Scientist: The target is a bacterial BolA family transcriptional regulator, with this sequence: MELRERIENRLRDKLAAERVEIVDESHLHVGHEGARGGGGHLRAVIVSDRFAGQSAVERQRMVYGVLADEMKAEIHALSMQTLTPDEWNQQD

The starting design is a nanobody of 113 residues: EVQLVESGGGVVQPGGSLRLSCVASRITVSESIMAWYRQTPGNQRDWLATIVSETLLIYADSVKGRFTVSRDNAKNTVYLQMNSLRPEDTALYYCRDMVDEYWGQGTLVTVSS

Backbone model:
Amino acid sequence: MELRERIENRLRDKLAAERVEIVDESHLHVGHEGARGGGGHLRAVIVSDRFAGQSAVERQRMVYGVLADEMKAEIHALSMQTLTPDEWNQQD
Amino acid sequence: EVQLVESGGGVVQPGGSLRLSCVASRITVSESIMAWYRQTPGNQRDWLATIVSETLLIYADSVKGRFTVSRDNAKNTVYLQMNSLRPEDTALYYCRDMVDEYWGQGTLVTVSS
Repeated sequence: MELRERIENRLRDKLAAERVEIVDESHLHVGHEGARGGGGHLRAVIVSDRFAGQSAVERQRMVYGVLADEMKAEIHALSMQTLTPDEWNQQD
Repeated sequence: EVQLVESGGGVVQPGGSLRLSCVASRITVSESIMAWYRQTPGNQRDWLATIVSETLLIYADSVKGRFTVSRDNAKNTVYLQMNSLRPEDTALYYCRDMVDEYWGQGTLVTVSS
């Protein structure tokens, strides 16, 4: 199973995430292109009701807790946006 | 605005040790998620270690057992203790606030025989 699919499945399962969007951002870092191909440099948008009442720090700690194994070996950089469904719908 | 200032870099022989510091302002390191990265020329910044919480510290497999991340809340400072250094550890080392996505300016570590 591909890394992005494993991350999505784990977040849906462990955080009841109703939306998970994973983007490979390896090519977006100035001066970082070249020696290593894509993958491992990810930006995630995660939408879950379980974030309600939680600060940004608390939300990210929940995500890191779910993804600790992937961070150790397969994720080389991770940025995330953690939203409730209401927050997601208010972005427009 | 958040500022992160790394220090403690320098030139060291293989097998040596260095301790890097990252002093933060306008955030409290104990109330954020702090990480260390490094960058070699022509490559992406690579993650090394993260202090997620008091009880969750995560290390990249490439540095596990050699590098230790810690913090001093009274000084609002994060540390990276680097032991058993190798020439391939030569890089610019960055501190990062993962929550607000701020980077420090970097401190250079050179490991050479």

How does it sit on the target?

Colleague: The structures and binding effects are all computed, and only experiments could confirm them. Numbering runs sequentially along each chain, without an antibody scheme.

The binder's Ile33 in CDR1 and Val52 in CDR2 rest against a target helix at Arg61 and Tyr64, while Val99 in CDR3 meets target Val57. Further along, the binder's Ile58 and framework Trp47 lie against target Met71 and Lys72. Framework Tyr37 and Gln44 reach the target's strands, at Ala77 and His41 respectively.

Scientist: Each mutant builds on the incumbent, the best design so far, and is compared with it. What does glutamate 101 to tryptophan do?

Colleague: It is predicted to impair binding, so the starting design stays. Glu101 in CDR3 forms a salt bridge with target Arg43 and a hydrogen bond with target Ser79. The tryptophan mutant cannot be placed reliably, plausibly because a large, uncharged ring is a poor substitute for a carboxylate beside those polar partners.

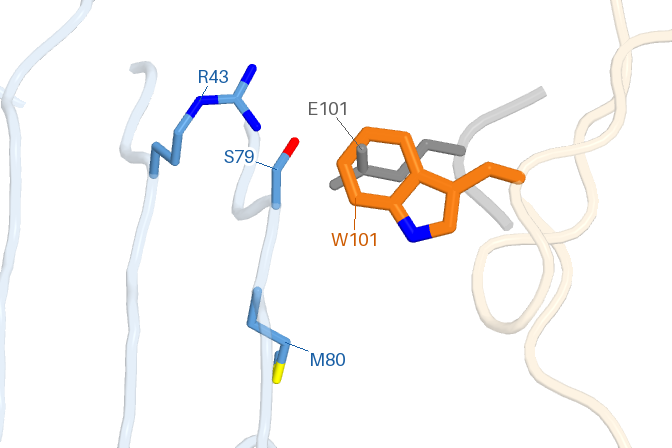
Glutamate 101 to tryptophan, with the old side chain gray, the new one orange, and target Arg43, Ser79 and Met80 blue. In every panel, a dashed line is a polar contact in that particular model; the text follows the consensus of the predictions, so the two can differ.

Scientist: What about tyrosine 59 to leucine together with aspartate 100 to asparagine?

Colleague: That mutant is superior by the score and becomes the incumbent. Position 59 in CDR2 only grazes target Lys72 with either side chain, and position 100 in CDR3 has no lasting target contact before or after. Elsewhere, binder Ile58 gains packing against target Tyr64 and binder Asp61 against target Lys72, while binder Trp47 loses its packing with target His76. The benefit may be indirect, and neither edit can be credited alone.

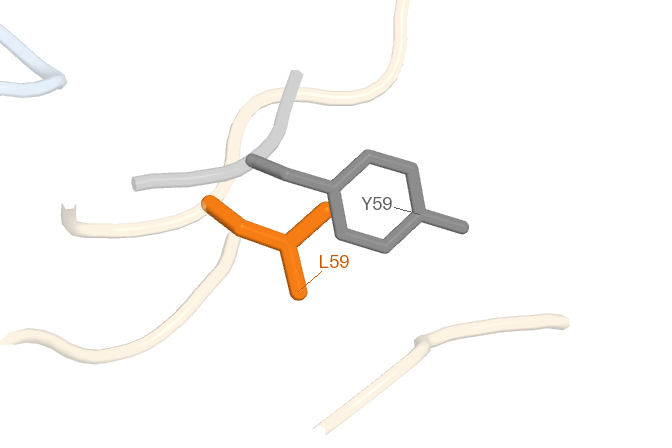
Tyrosine 59 to leucine, with no target residue near enough to be drawn.

Scientist: And isoleucine 58 to valine?

Colleague: The predicted effect is negative, and isoleucine stays. Ile58 in CDR2 lies against target Tyr64, Ala68 and Lys72. Valine, one carbon smaller, meets Met71 and Lys72 instead, which suggests it is too short to span this patch. Binder Trp47 regains its packing with target His76 but loses their backbone hydrogen bond. Binder Arg45 also loses a hydrogen bond to target His41, and binder Asp61 its packing with Lys72.

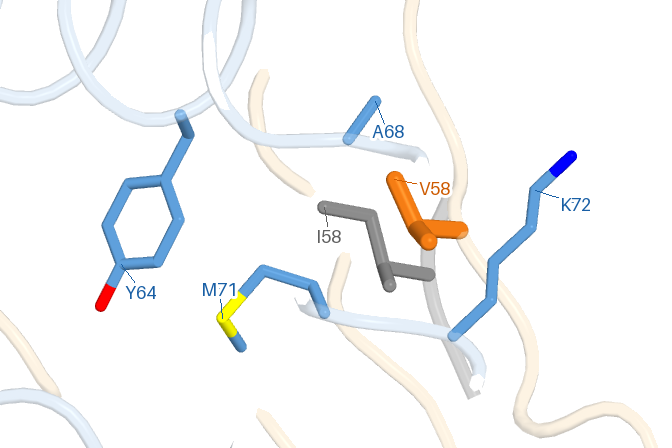
Isoleucine 58 to valine, beside target Tyr64, Ala68, Met71 and Lys72.

Scientist: How does isoleucine 58 to glutamate fare with glutamate 101 to tyrosine?

Colleague: The pair is far inferior by the score and is dropped. In the incumbent, Ile58 covers target Tyr64, Ala68 and Lys72, while Glu101 now only brushes target Met80. The mutant has no dependable pose. Burying a charge against a largely nonpolar patch could be costly, even with a lysine nearby, but the tyrosine may contribute too.

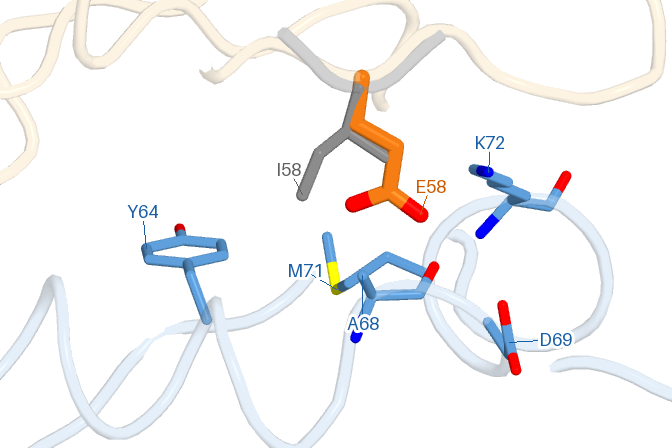
Isoleucine 58 to glutamate, overlaid on the incumbent's pose, with target Tyr64, Ala68, Asp69, Met71 and Lys72.

Scientist: What happens with methionine 98 to tyrosine?

Colleague: It is predicted to impair binding greatly, so the incumbent stands. Met98 in CDR3 lightly touches target Gln60, Tyr64 and Leu78. With tyrosine, the binder's placement becomes uncertain. A rigid aromatic ring may not fit a space that a flexible chain can follow.

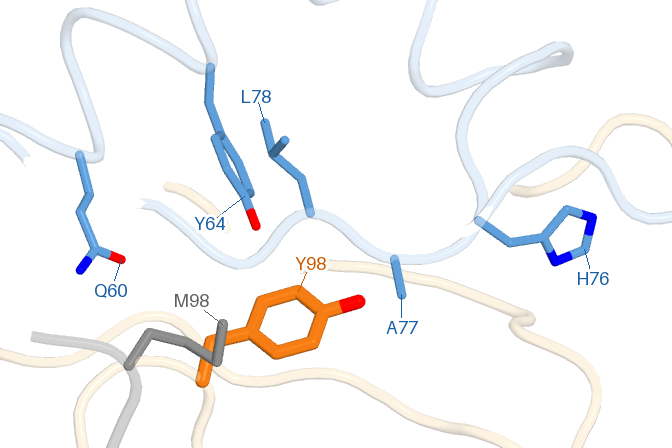
Methionine 98 to tyrosine, with target Gln60, Tyr64, His76, Ala77 and Leu78.

Scientist: And serine 30 to asparagine plus valine 52 to serine?

Colleague: The predicted effect is strongly negative, and neither edit is kept. Binder Ser30 and Val52 both make backbone hydrogen bonds to target Arg61, and Val52 also nestles against that arginine and target Tyr64. No trustworthy arrangement emerges for the mutant. Backbone bonds can in principle survive a substitution, so losing valine's nonpolar surface is a reasonable suspect, though the two edits are not separated.

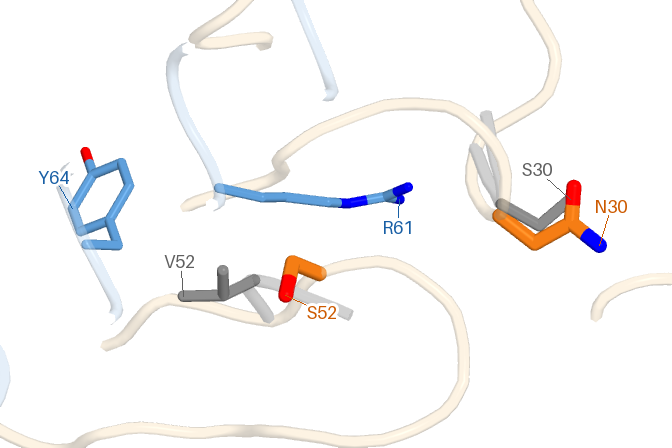
Valine 52 to serine and serine 30 to asparagine, overlaid on the incumbent's pose, with target Arg61 and Tyr64.

Scientist: What does leucine 56 to isoleucine do?

Colleague: The mutant is inferior by the score and is set aside. Leu56 in CDR2 just reaches target Tyr64 and Gly65, whereas isoleucine holds no steady contact. The two have the same volume, so shape probably matters: isoleucine branches nearer the backbone and carries less bulk at its tip.

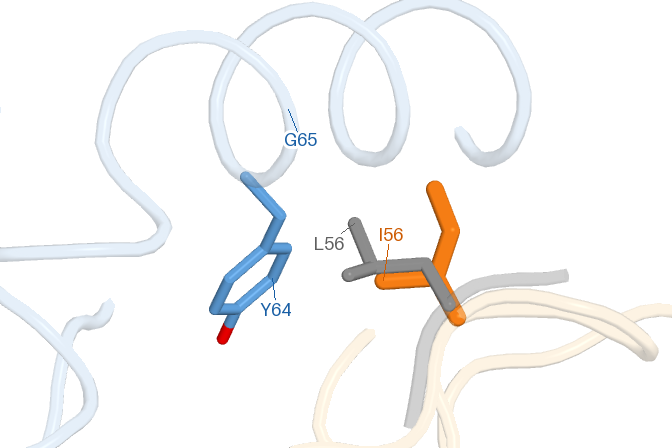
Leucine 56 to isoleucine, near target Tyr64 and Gly65.

Scientist: How about isoleucine 33 to glutamine?

Colleague: This edit is predicted to impair binding severely, and isoleucine is retained. Ile33 sits against target Val57, Gln60, Arg61 and Tyr64, along one face of the helix. The glutamine mutant finds no reliable pose. Even the polar residues on that face offer carbon surfaces, which likely suit a branched hydrocarbon better than an amide needing hydrogen bond partners.

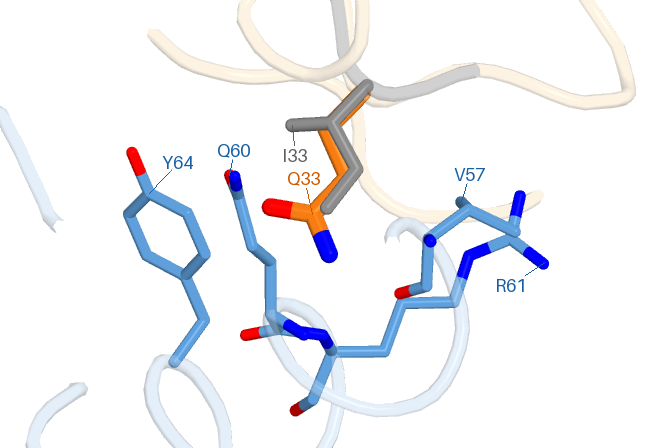
Isoleucine 33 to glutamine, overlaid on the incumbent's pose, with target Val57, Gln60, Arg61 and Tyr64.

Scientist: What comes of serine 32 to threonine with leucine 56 to phenylalanine?

Colleague: Together they are predicted to improve binding, and both enter the incumbent. Phe56 lies against target Tyr64 and Gly65, which leucine only skimmed. Glycine has no side chain, so it may leave room for a flat ring on the helix.

In CDR1, Ser32's backbone hydrogen bond to target Arg61 gives way to faint contacts between Thr32 and target Val57 and Arg61. Binder Ser30 loses its bond to Arg61 too, while binder Arg71 no longer holds a like charge close to it. The ring is an appealing explanation, but the credit belongs to the pair.

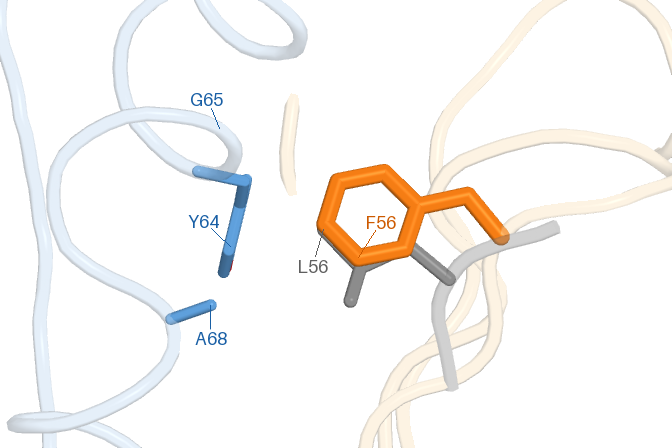
Leucine 56 to phenylalanine, with target Tyr64, Gly65 and Ala68.

Scientist: And methionine 98 to glutamate?

Colleague: The predicted effect is positive, making this mutant the incumbent. Glu98 has the same glancing contacts as methionine, with target Gln60, Tyr64 and Leu78, so the contacts do not explain the gain. Like methionine, and unlike tyrosine, it is slender and flexible.

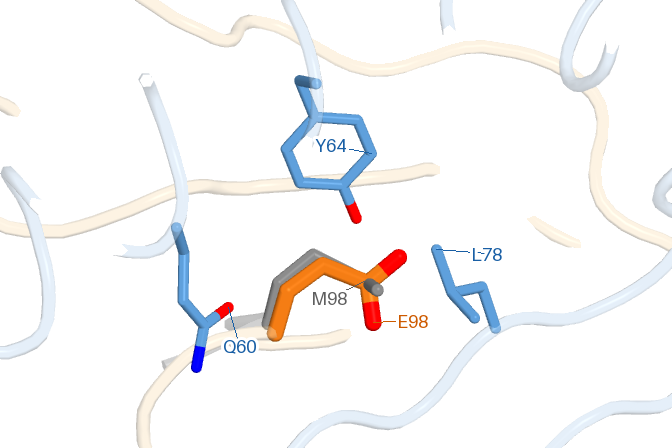
Methionine 98 to glutamate, beside target Gln60, Tyr64 and Leu78.

Scientist: What about isoleucine 33 to tyrosine combined with isoleucine 58 to tryptophan?

Colleague: By the score it is far inferior, and both edits are discarded. Ile33 rests on target Gln60, Arg61 and Tyr64, and Ile58 on target Tyr64, Ala68 and Lys72. With two large rings in their place, the complex cannot be modelled with confidence. Crowding seems likely, although either edit could be responsible.

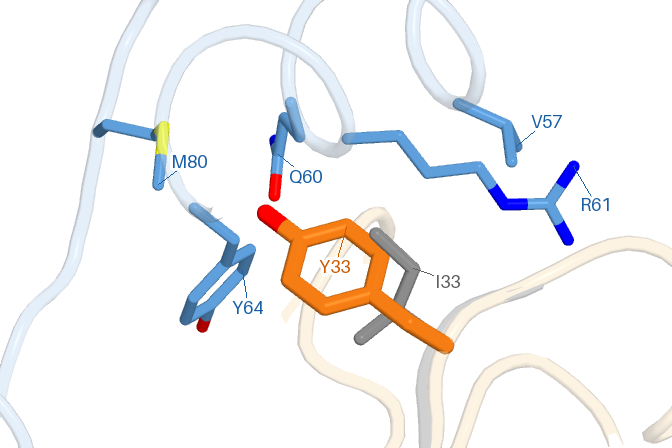
Isoleucine 33 to tyrosine, overlaid on the incumbent's pose, with target Val57, Gln60, Arg61, Tyr64 and Met80.

Scientist: How does isoleucine 58 to leucine fare?

Colleague: It is predicted to improve binding and is carried forward. Leu58 keeps target Tyr64, Ala68 and Lys72 and adds Met71. Moving the branch outward apparently lets the same volume cover the whole patch. The gain comes despite losses elsewhere: binder Trp47 and Thr50 stop packing against target Lys72 and Tyr64 respectively, and the salt bridge from binder Glu101 to target Arg43, which comes and goes among these designs, is lost.

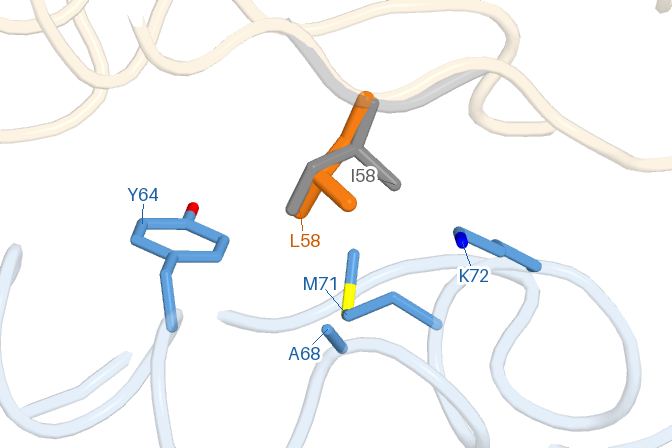
Isoleucine 58 to leucine, with target Tyr64, Ala68, Met71 and Lys72.

Scientist: What does valine 99 to tryptophan do?

Colleague: Its predicted effect is large and negative, so valine stays. Val99 makes a compact nonpolar contact with target Val57, while the tryptophan mutant has no well-defined placement. The indole is probably too bulky for this spot.

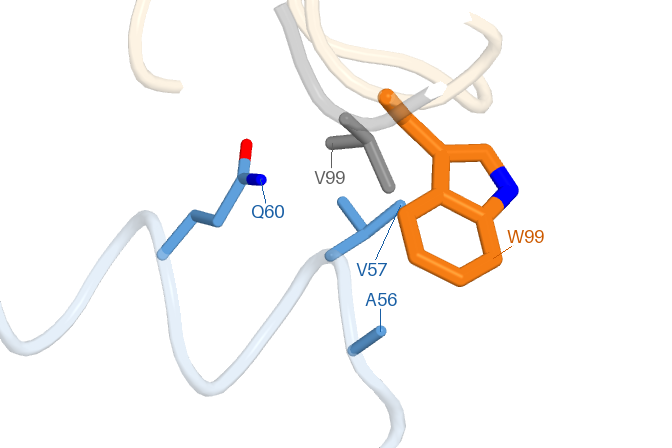
Valine 99 to tryptophan, near target Ala56, Val57 and Gln60.

Scientist: And leucine 58 to phenylalanine?

Colleague: That mutant is far inferior by the score, leaving leucine in place. Phe58 still meets target Tyr64, Met71 and Lys72, but loses Ala68. Although binder Trp47 regains Lys72, binder Val52 loses its hydrogen bond to target Arg61 and its packing with Tyr64, and binder Ser53 comes off that arginine. The larger ring may lever the rest of CDR2 away from the helix.

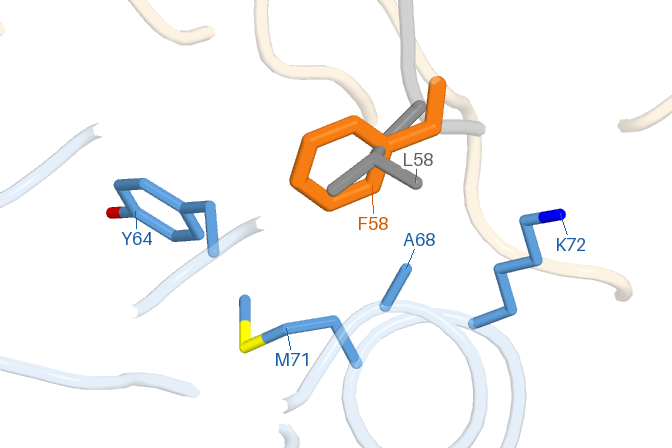
Leucine 58 to phenylalanine, with target Tyr64, Ala68, Met71 and Lys72.

Scientist: What about valine 99 to alanine?

Colleague: It is predicted to impair binding and is not kept. Where valine sits against target Val57, alanine only brushes Val57 and Gln60. Together with the heavier penalty for tryptophan, this suggests a site suited to a medium-sized side chain.

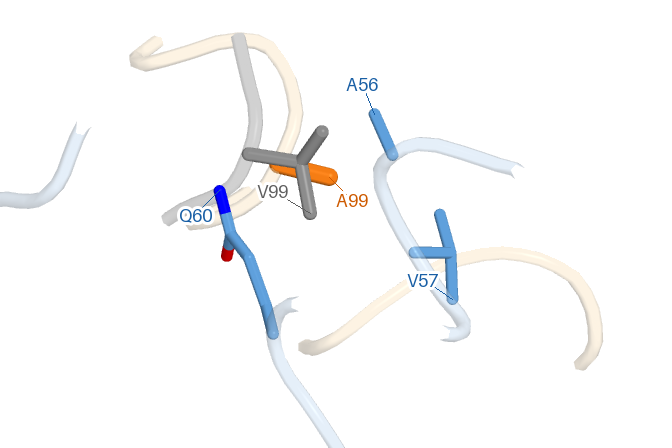
Valine 99 to alanine, near target Ala56, Val57 and Gln60.

Scientist: How does serine 53 to threonine compare?

Colleague: The two are about level by the score, so the incumbent keeps serine. Either side chain at this CDR2 position leans on target Arg61, and the extra methyl group appears to add little.

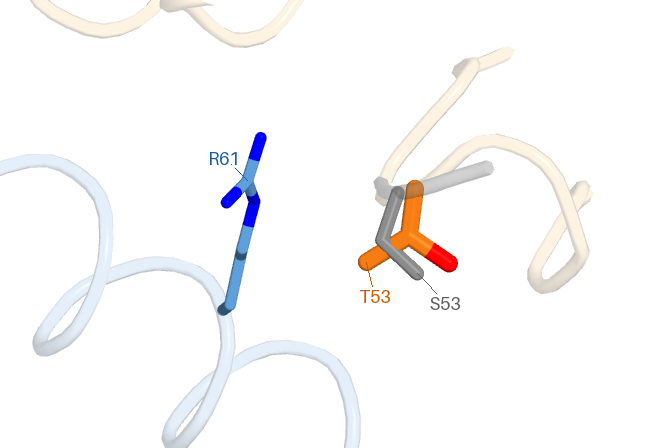
Serine 53 to threonine, beside target Arg61.

Scientist: And leucine 59 to arginine?

Colleague: The predicted effect is essentially neutral, and leucine remains. Both residues only graze target Lys72. The position seems peripheral enough to tolerate even a positive charge near that lysine.

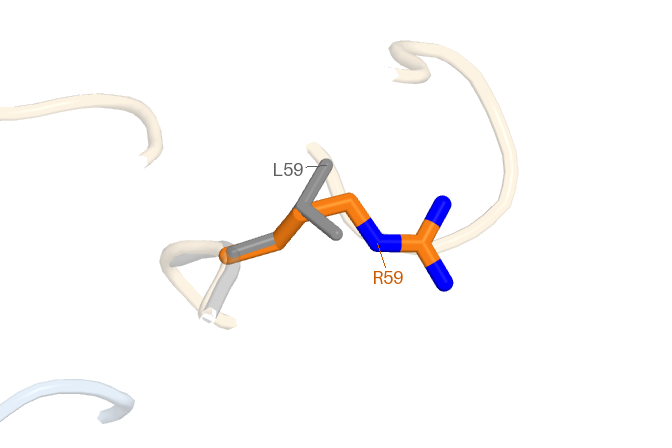
Leucine 59 to arginine, with no target residue near enough to be drawn.

Scientist: Which design is best overall?

Colleague: It is the incumbent that emerges from isoleucine 58 to leucine: EVQLVESGGGVVQPGGSLRLSCVASRITVSETIMAWYRQTPGNQRDWLATIVSETFLLLADSVKGRFTVSRDNAKNTVYLQMNSLRPEDTALYYCRDEVNEYWGQGTLVTVSS

It differs from the start at Thr32, Phe56, Leu58, Leu59, Glu98 and Asn100. It is far superior to the start by the score, and its interface is predicted with confidence.

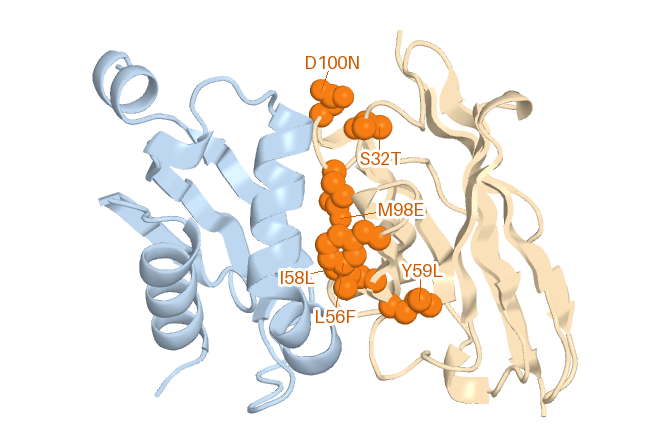
The whole final complex, with the target pale blue, the binder pale orange, and side chains that differ from the start as orange spheres.

Scientist: So what does this target want from a binder?

Colleague: The predictions favor closely fitted nonpolar side chains along the target's helical surface from Val57 to Lys72. Binder Ile33 and Val52 cover target Arg61 and Tyr64, and binder Val99 meets target Val57. At binder position 58, leucine does better than isoleucine, valine or phenylalanine. A ring at 56 appears to suit target Tyr64 and Gly65, though it arrives paired with Thr32, and glutamate is preferred at 98 for reasons the contacts leave open.

The modelled interface also draws on the binder's framework, where no edits are tested: Tyr37 meets target Ala77, Gln44 and Arg45 meet target His41, and Trp47 and Asp61 make backbone hydrogen bonds with target His76 and Lys72 respectively.

The predictions argue against aromatic bulk at binder positions 58, 98, 99 and 101, shorter side chains at 58 and 99, isoleucine at 56 and glutamine at 33. Tyrosine at 33, serine at 52 and glutamate at 58 are also suspect, though only from paired edits.